# Side-chain choices in a minibinder against Clostridium dimeric dUTPase

This site on the dimeric dUTPase from Clostridium is a largely helical surface where acidic side chains lie among polar groups, hydrophobic groups and a few lysines. A binder covering it must compensate for the water it strips from charged groups while fitting the nonpolar surface between them.

Target sequence: MNLQYLFKLQKDLNEKVYVSRNLDESILNSKNFLALLVELGKLANETKSFEYWSDAKPSTKGVLLDSYVDCFHLILTLGLDKLYTNISPKLKPNDYNISEQFLNLYVDINDLMVTSSKDHYITLFEDFLSLGLRLGFSLNEIENSYIIKNTSNNKKIK

Starting binder sequence: GLSPDEFYDQSAEAVREAIRIIRRERGDSPLARRAVDRLERWLDRVPDRLAEEGSQEVAADFLLAAAQSGTEAARERLRRALAEILRQ

The two are predicted to dock like this:
């Protein structure tokens, strides 16, 4: 996964959005955090990981990957907001179940929002990639799906 | 002040002790696993960060790690270690 390329793609898209909508990026950080909290909840809902009261099955891999990439756009944006882009995330085996991984991500987002640090951002990034692997995505699948969706979104902006 | 190797040695010992305290007090509870995981990641990152950023930035993040540790005893151990590091 080429993180520097992905950050560049996200930065270029964000700048087009800021210009086309006449937005001041300096006031958007809190909206980006709220958007990530919402999109993470949508992804959790697609997994059915917490619905012990239901027989519902997880959504298909394609639906899960699409929702995962919606979160990934925002995670990259949070790094750009703070200039935490020179990172080398490391993935390690863990024994968390899927619902625990979602709860850890909510704590990671809160930690970054309340006490901004590069270590908190790297932890959020690592935990998010670990969730992606747990959901059955390879790093290549995540990267390719992101690039396709970023390219499509970029073409929609005048 | 401390050399990068001396900073690593002192902070690593304190972090390993904090991990032992958390596991002793909380076992494998979800909060303990998260706290231990955060401290282990901090410890793994320290050598690269010392080489690239220097000890001042790493010491600031040591304080953040202490604030996020999972028990009062572990936080106190980390705070004492940071105070000792800063005296030197």
């Amino acid at each position: 996964m080429n993180l520097q390329y992905l950050f560049k793609l996200q930065k270029d898209l964000n700048e087009k959005v800021y210009v086309s909508r006449n937005l001041d990026e300096s006031i958007l950080n809190s909206k980006n955090f709220l958007a990530l909290l919402v999109e993470l909840g949508k992804l959790a809902n697609e997994t059915k990981s917490f619905e012990y009261w239901s027989d519902a099955k997880p959504s298909t891999k394609g639906v899960l990957l699409d929702s995962y990439v919606d979160c990934f756009h925002l995670i990259l944006t949070l790094g750009l907001d703070k200039l935490y882009t020179n990172i080398s995330p490391k993935l390690k085996p863990n024994d968390y179940n899927i619902s625990e991984q979602f709860l850890n991500l909510y704590v990671d987002i809160n930690d970054l929002m309340v006490t901004s640090s590069k270590d908190h951002y790297i932890t959020l990034f690592e935990d998010f990639l670990s969730l992606g692997l747990r959901l059955g995505f390879s790093l290549n699948e995540i990267e390719n799906s992101y690039i396709i969706k970023n390219t499509s979104n970029n073409k929609k902006i005048k | 002040g401390l050399s990068p190797d001396e900073f690593y040695d002192q902070s690593a010992e304190a972090v390993r002790e904090a991990i032992r305290i958390i596991r002793r007090e909380r076992g494998d509870s979800p909060l303990a696993r998260r706290a231990v995981d955060r401290l282990e990641r901090w410890l793994d990152r320290v050598p690269d960060r010392l080489a690239e950023e220097g000890s001042q930035e790493v010491a600031a993040d040591f304080l953040l790690a202490a604030a996020q540790s999972g028990t009062e005893a572990a936080r106190e151990r980390l705070r004492r270690a940071l105070a000792e590091i800063l005296r030197q």

The starting design, an 88-residue minibinder, faced the target mainly through its second helix, with a smaller contribution from its third. Nothing was measured in a laboratory; all structures and outcomes were computed.

## 1. Arginine 41 to leucine

Once arginine 41 was changed to leucine, the predicted interaction with the target was undermined. From the binder's second helix, Arg41 had formed salt bridges with target Glu126 and Asp127 and a hydrogen bond to the backbone of Thr123. Leucine can supply neither, a likely reason for the loss, although the variant could not be placed reliably on the target. The starting design remained the baseline.

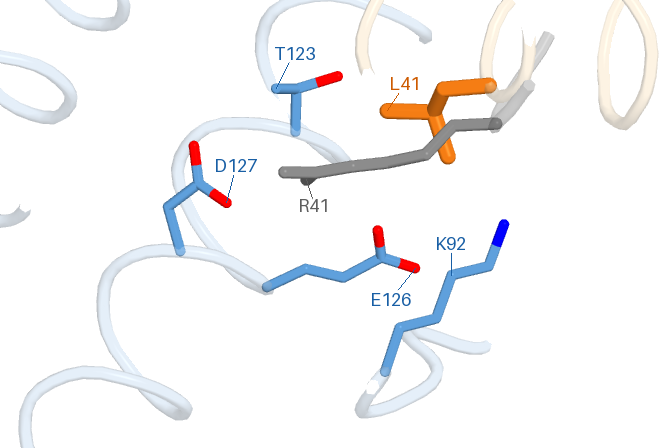
Binder arginine 41 (gray) to leucine (orange), with target Lys92, Thr123, Glu126 and Asp127 in blue. Only one of the repeated predictions is pictured each time, with dashes for its possible hydrogen bonds; the text counts only contacts that most of the models share.

## 2. Aspartate 37 to phenylalanine

With aspartate 37 changed to phenylalanine, the binder was predicted to hold the target less firmly. Asp37, on the second helix, had sat close to the like charge of target Asp127, so a neutral replacement might have seemed helpful. The old contact did not explain the loss, and the variant gave no dependable binding geometry to inspect. Aspartate stayed.

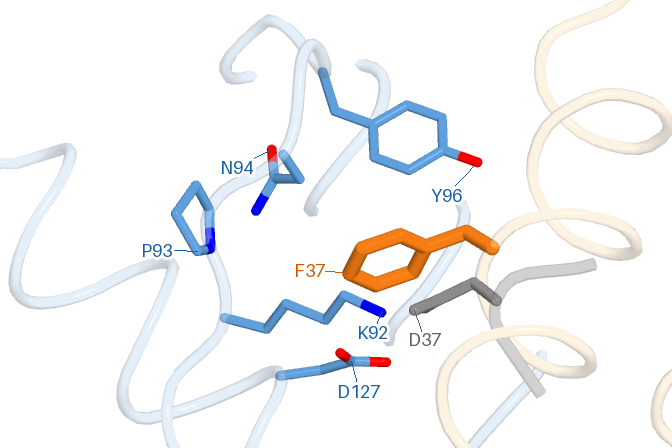
Binder aspartate 37 to phenylalanine, with target Lys92, Tyr96 and Asp127 among the residues shown.

## 3. Arginine 45 to methionine

In this binder, changing arginine 45 to methionine reduced predicted binding. Further along the second helix, Arg45 had paired with target Asp119 and Glu126, hydrogen-bonded to Thr123 and the Asp119 backbone, and rested against Ile122. The variant's placement was uncertain. Methionine is long and flexible but lacks the charged guanidinium tip, which suggested that reach alone was insufficient. The baseline was unchanged.

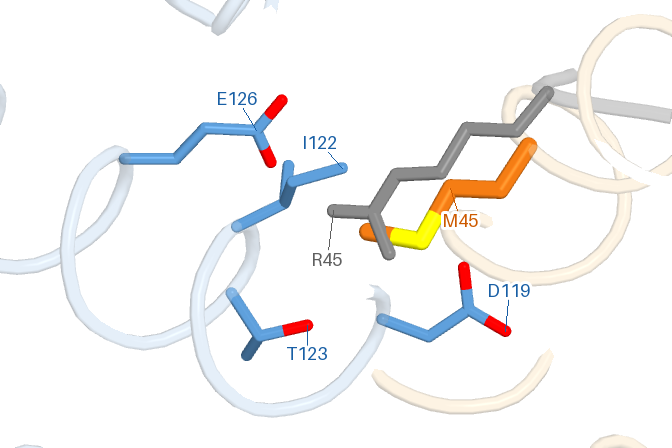
Binder arginine 45 to methionine, with target Asp119, Ile122, Thr123 and Glu126.

## 4. Phenylalanine 62 to glutamate

With phenylalanine 62 changed to glutamate, the modelled binder appeared to bind far more tightly. Phe62, on the third helix, had made no consistent contact, whereas Glu62 lay against target Asp119. Binder Arg38 gained a hydrogen bond to target Thr123 but lost its salt bridge to Asp111. Binder Arg41 also settled against Thr123, and binder Arg49 approached the like charge of target Lys118.

Two neighbouring carboxylates did not explain so large a gain. The benefit may have been indirect, arising from how the helices sat once the aromatic ring was gone. This variant became the baseline.

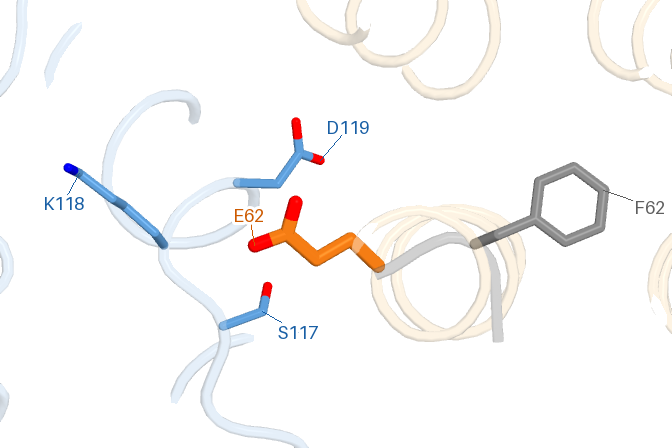
Binder phenylalanine 62 to glutamate, with the old binder laid onto the new pose beside target Ser117, Lys118 and Asp119.

## 5. Alanine 65 to tyrosine

As long as it carried alanine 65 to tyrosine, the binder was expected to fall far short of the baseline. Ala65, on the third helix, had fitted against target Thr115 and His120, with a backbone hydrogen bond to the histidine. Tyrosine touched both and reached target Asp111, but that bond disappeared. Binder Arg38 also lost its links to target Asp119, His120 and Thr123. The ring probably crowded a close approach, at a cost that new salt bridges elsewhere did not repay. Alanine was retained.

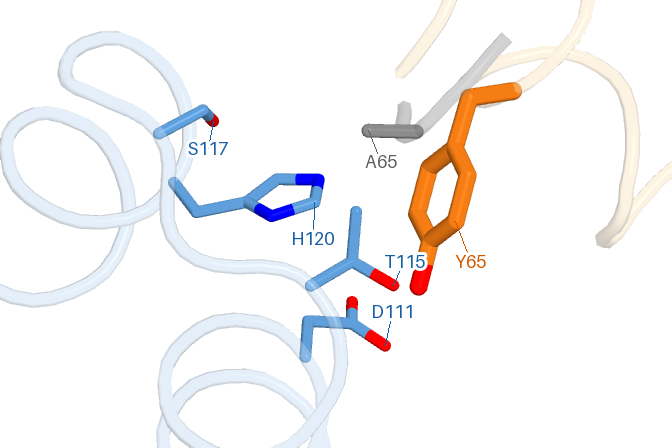
Binder alanine 65 to tyrosine, with target Asp111, Thr115, Ser117 and His120.

## 6. Alanine 65 to isoleucine

Once alanine 65 was changed to isoleucine, the computed interaction was severely weakened. Isoleucine still met target Thr115 and His120, but the backbone hydrogen bond was again missing. On the same binder helix, Glu62 left target Asp119 and Gln68 lost its hydrogen bond to target Thr115. Both larger side chains thus pointed to limited room at this position, and the baseline kept alanine.

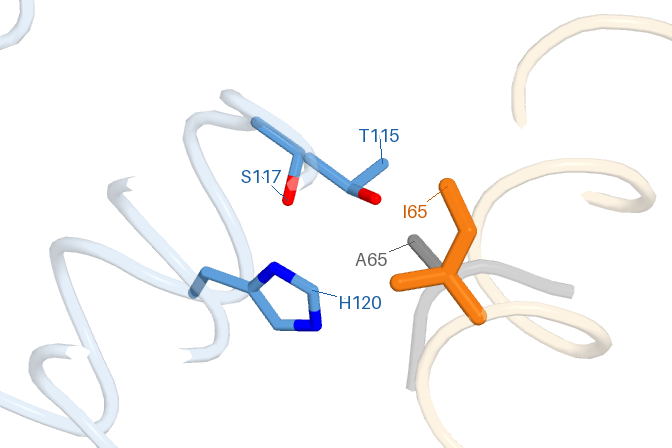
Binder alanine 65 to isoleucine, with target Thr115, Ser117 and His120.

## 7. Arginine 41 to valine

With arginine 41 changed to valine, the binder was predicted to hold the target far less firmly. Arg41 had lain against target Thr123 while bridging Glu126 and Asp127, and no trustworthy arrangement of the complex emerged without it. Valine is short, neutral and a modest helix former. Since the helix-friendly leucine had also fared poorly, the missing charge was the likelier common cause. The substitution was dropped.

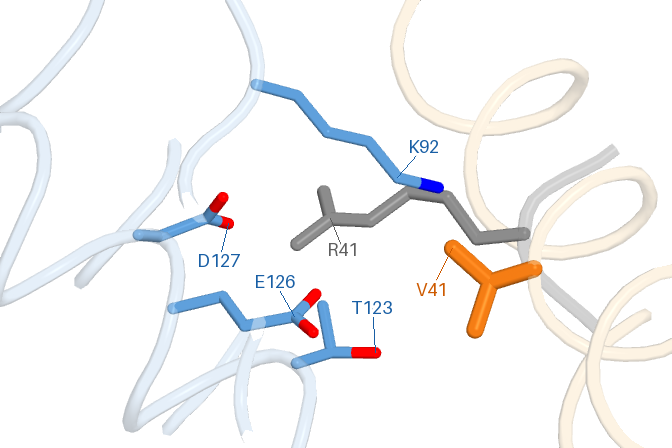
Binder arginine 41 to valine, with target Lys92, Thr123, Glu126 and Asp127.

## 8. Arginine 34 to phenylalanine

In this binder, changing arginine 34 to phenylalanine boosted predicted binding. Arg34, on the second helix, had touched target Val107 and formed salt bridges with Asp108 and Asp111. The ring instead nestled among target Tyr96, Glu100, Leu103 and Asn104. Binder Arg38 traded its links to target Asp119, His120 and Thr123 for hydrogen bonds to the side chain and backbone of Asn104.

Burying nonpolar surface plausibly outweighed the lost salt bridges, particularly as Arg38 was able to pair with the same two aspartates. Phe34 joined Glu62 in the baseline.

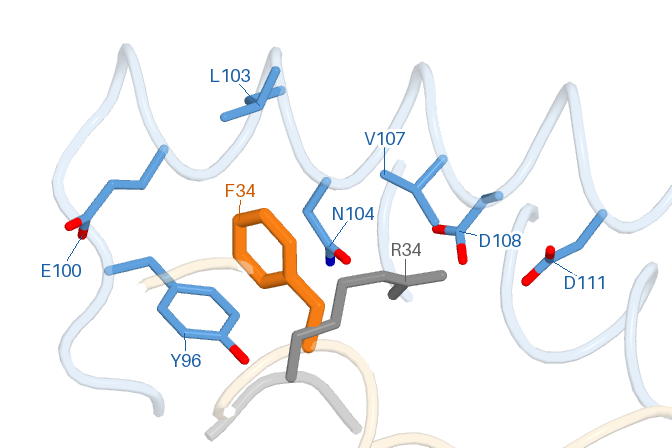
Binder arginine 34 to phenylalanine, with target Tyr96, Glu100, Leu103, Asn104, Val107, Asp108 and Asp111.

## 9. Arginine 38 to serine

With arginine 38 to serine included, the binder was expected to underperform the baseline by a wide margin. From the middle of the second helix, Arg38 had hydrogen-bonded to target Asn104, leaned on Val107 and paired with Asp108 and Asp111. The variant's position on the target was unresolved, but a short, neutral serine would probably have left those acids without a partner. Arginine stayed.

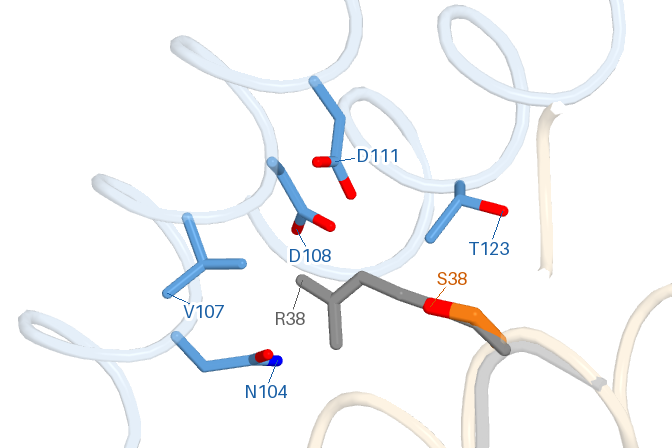
Binder arginine 38 to serine, with the variant laid onto the earlier pose beside target Asn104, Val107, Asp108, Asp111 and Thr123.

## 10. Arginine 45 to proline

Once arginine 45 was changed to proline, the predicted interaction was badly undermined. The substitution removed the side chain that had bridged target Asp119 and Glu126 and contacted Ile122 and Thr123, and the complex could not be modelled with confidence. Proline shares methionine's lack of charge, and its missing backbone amide hydrogen may also have disturbed the second helix. It was not carried forward.

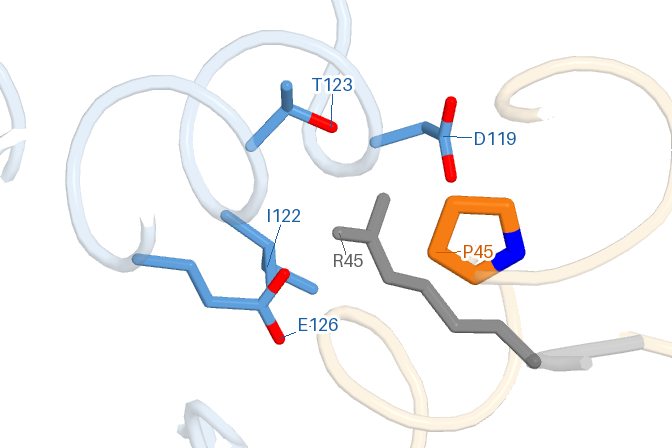
Binder arginine 45 to proline, with the variant laid onto the earlier pose beside target Asp119, Ile122, Thr123 and Glu126.

## 11. Proline 30 to leucine

With proline 30 changed to leucine, the modelled binder held the target much more firmly. Pro30, early in the second helix, had only grazed target Glu100, whereas leucine fitted against both Glu100 and Tyr96. Binder Phe34 gained contact with target Val107, and binder Gln68 with target Asp111, although binder Arg33 lost its salt bridge to Glu100. Leucine, one turn from Phe34, probably extended the same nonpolar patch. The baseline now carried Leu30, Phe34 and Glu62.

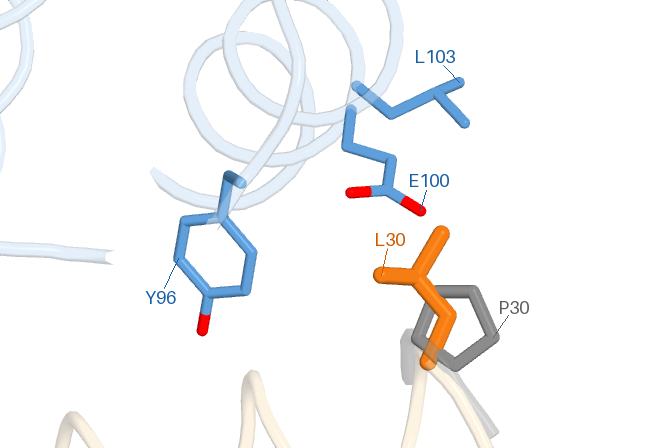
Binder proline 30 to leucine, with target Tyr96, Glu100 and Leu103.

## 12. Phenylalanine 34 to threonine

In this binder, changing phenylalanine 34 to threonine sharply reduced computed binding. The ring had covered target Tyr96, Leu103, Asn104 and Val107, while threonine merely brushed Tyr96 and Asn104. Binder Leu30 reached target Leu103 and binder Arg33 regained target Glu100, but these adjustments apparently could not replace the ring's broad surface. Phenylalanine was kept.

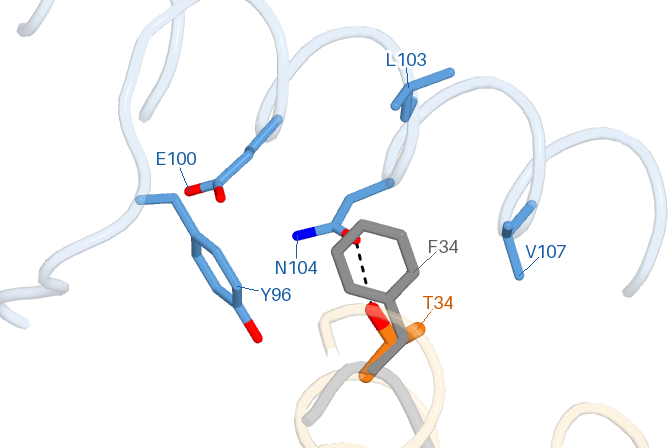
Binder phenylalanine 34 to threonine, with target Tyr96, Glu100, Leu103, Asn104 and Val107.

## 13. Arginine 33 to tryptophan

With arginine 33 changed to tryptophan, the binder appeared in the prediction to bind less tightly. Arg33, on the second helix, had formed a salt bridge with Asp95 and lain along Tyr96, both in a target loop. Tryptophan lost the bridge and scarcely met Tyr96, though binder Ala65 gained contact with target His120. The rigid indole seemed to fit this loop less well than a flexible, charged chain. The baseline stood.

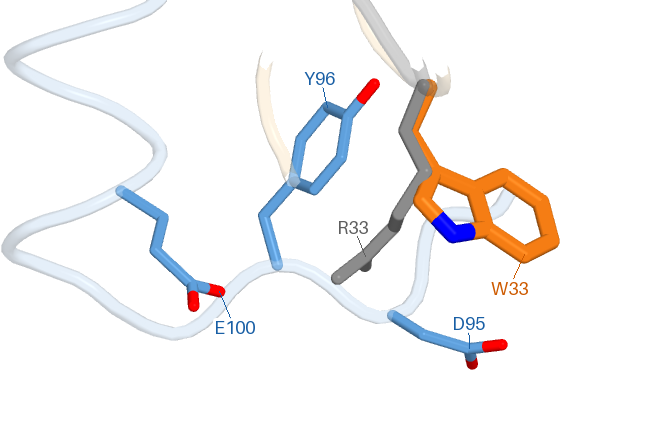
Binder arginine 33 to tryptophan, with target Asp95, Tyr96 and Glu100.

## 14. Arginine 33 to lysine

As long as it carried arginine 33 to lysine, the binder was expected to track the baseline closely. Lysine stayed against target Tyr96 without bridging to Asp95, and binder Gln68 gained a hydrogen bond to target Asp111. Set beside tryptophan, this suggested that contact with Tyr96, perhaps helped by a positive charge, mattered more than that particular salt bridge. Arg33 remained in the baseline.

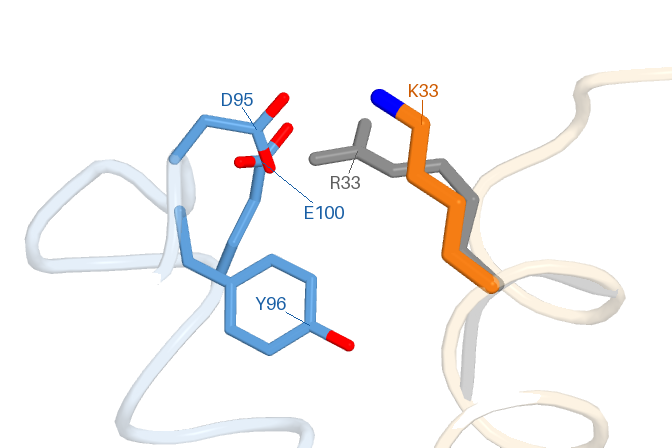
Binder arginine 33 to lysine, with target Asp95, Tyr96 and Glu100.

## 15. Glutamine 68 to tyrosine

Once glutamine 68 was changed to tyrosine, the predicted interaction was preserved at about the baseline level. Gln68, on the third helix, had touched target Asp111 and Val114 and hydrogen-bonded to Thr115. Tyrosine rested on Val114 and Thr115, so ring packing may have roughly offset the lost polar contact. With no clear advantage to the change, glutamine stayed.

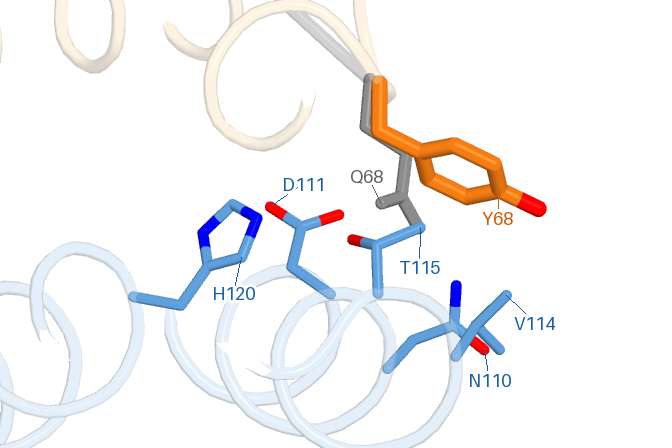
Binder glutamine 68 to tyrosine, with target Asn110, Asp111, Val114, Thr115 and His120.

## 16. Glutamate 62 to tyrosine

With glutamate 62 changed to tyrosine, the binder was predicted to hold the target much less firmly. Glu62 had touched target Asp119 despite their like charges. Tyrosine removed that pairing and contacted both Asp119 and His120, while binder Arg49 gained a salt bridge to Asp119 and binder Gln68 lost contact with target Asp111.

These mostly favorable-looking changes did not account for the result. It did agree with the poorer showing of phenylalanine here, suggesting that aromatic rings suited the position badly. Glutamate was retained.

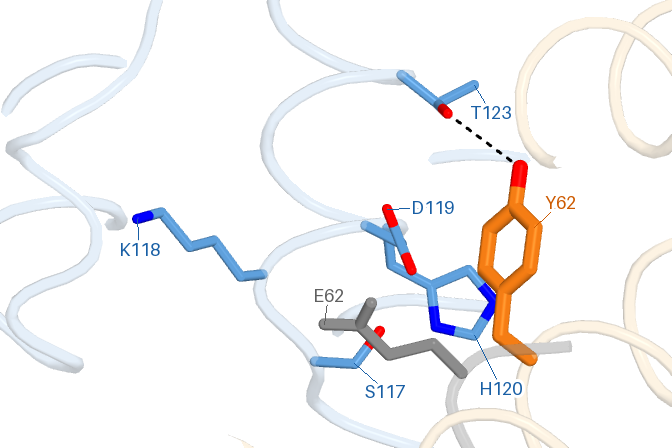
Binder glutamate 62 to tyrosine, with target Ser117, Lys118, Asp119, His120 and Thr123.

## 17. Phenylalanine 34 to arginine

In this binder, returning phenylalanine 34 to arginine greatly reduced predicted binding. Arginine recovered its salt bridges to target Asp108 and Asp111, touched Val107 and made backbone hydrogen bonds with Tyr96 and Asn104, but left Leu103 uncovered. Binder Arg38 shifted from target Asn104 and Val107 toward Asp119 and Thr123. The reversal supported the inference that a ring at position 34 and an arginine at 38 shared this surface better than two arginines did. Phe34 stayed.

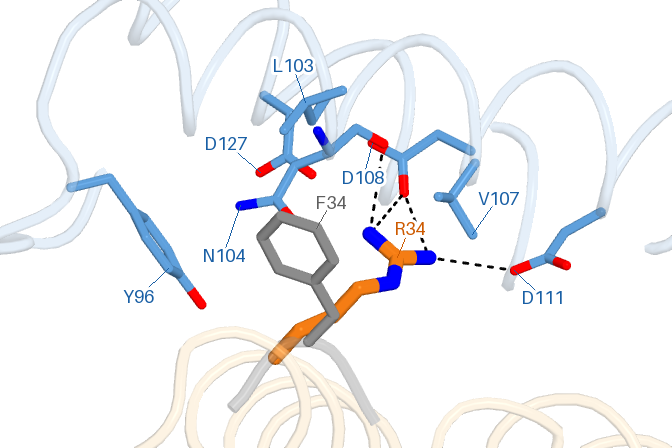
Binder phenylalanine 34 to arginine, with target Tyr96, Leu103, Asn104, Val107, Asp108, Asp111 and Asp127.

## 18. Arginine 41 to methionine

With arginine 41 changed to methionine, the modelled binder appeared to bind far less tightly. Where arginine had pressed against target Thr123 and paired with Glu126 and Asp127, methionine made only glancing contact. Binder Ala65 gained some packing against target His120. As with leucine and valine, the likely problem was a neutral side chain facing two carboxylates, and the baseline was unchanged.

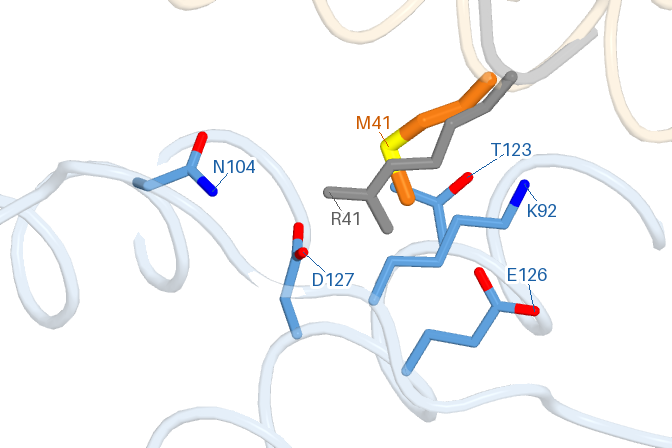
Binder arginine 41 to methionine, with target Lys92, Asn104, Thr123, Glu126 and Asp127.

## The final design and the target's preferences

The best design combined proline 30 to leucine, arginine 34 to phenylalanine and phenylalanine 62 to glutamate. It was predicted to bind far better than the starting design, and its interface was modelled with confidence.

Final binder sequence: GLSPDEFYDQSAEAVREAIRIIRRERGDSLLARFAVDRLERWLDRVPDRLAEEGSQEVAADELLAAAQSGTEAARERLRRALAEILRQ

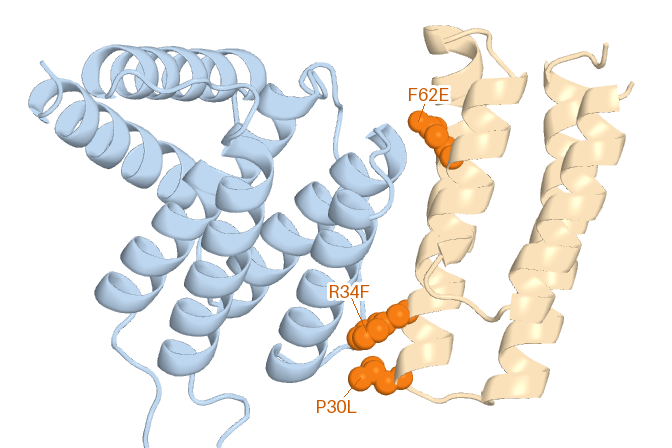
The whole final complex, with the target in pale blue, the binder in pale orange and the side chains that differ from the start as orange spheres.

The predictions favored a second helix with two kinds of chemistry. At its beginning, substantial nonpolar side chains, binder Leu30 and Phe34, covered the target patch around Tyr96, Leu103 and Val107. Further along, arginines met the target's acids: Arg38 paired with Asp108 and Asp111, Arg41 with Glu126 and Asp127, and Arg45 with Asp119 and Glu126. Every neutral replacement tried for these three lowered predicted binding.

On the binder's third helix, the predictions favored a small residue at 65, close to target His120, and glutamate over an aromatic ring at 62, for reasons the contacts left unclear. There was some latitude at binder position 33, which accepted lysine, and at 68, which accepted tyrosine.

The predictions argued against bulk at binder position 65, threonine or arginine at 34, tryptophan at 33, and proline at 30 or 45. They also cautioned against treating nearby like charges as defects to be covered with a ring, since binder Asp37 and Glu62 each sat near a target aspartate and each was favored over its aromatic replacement.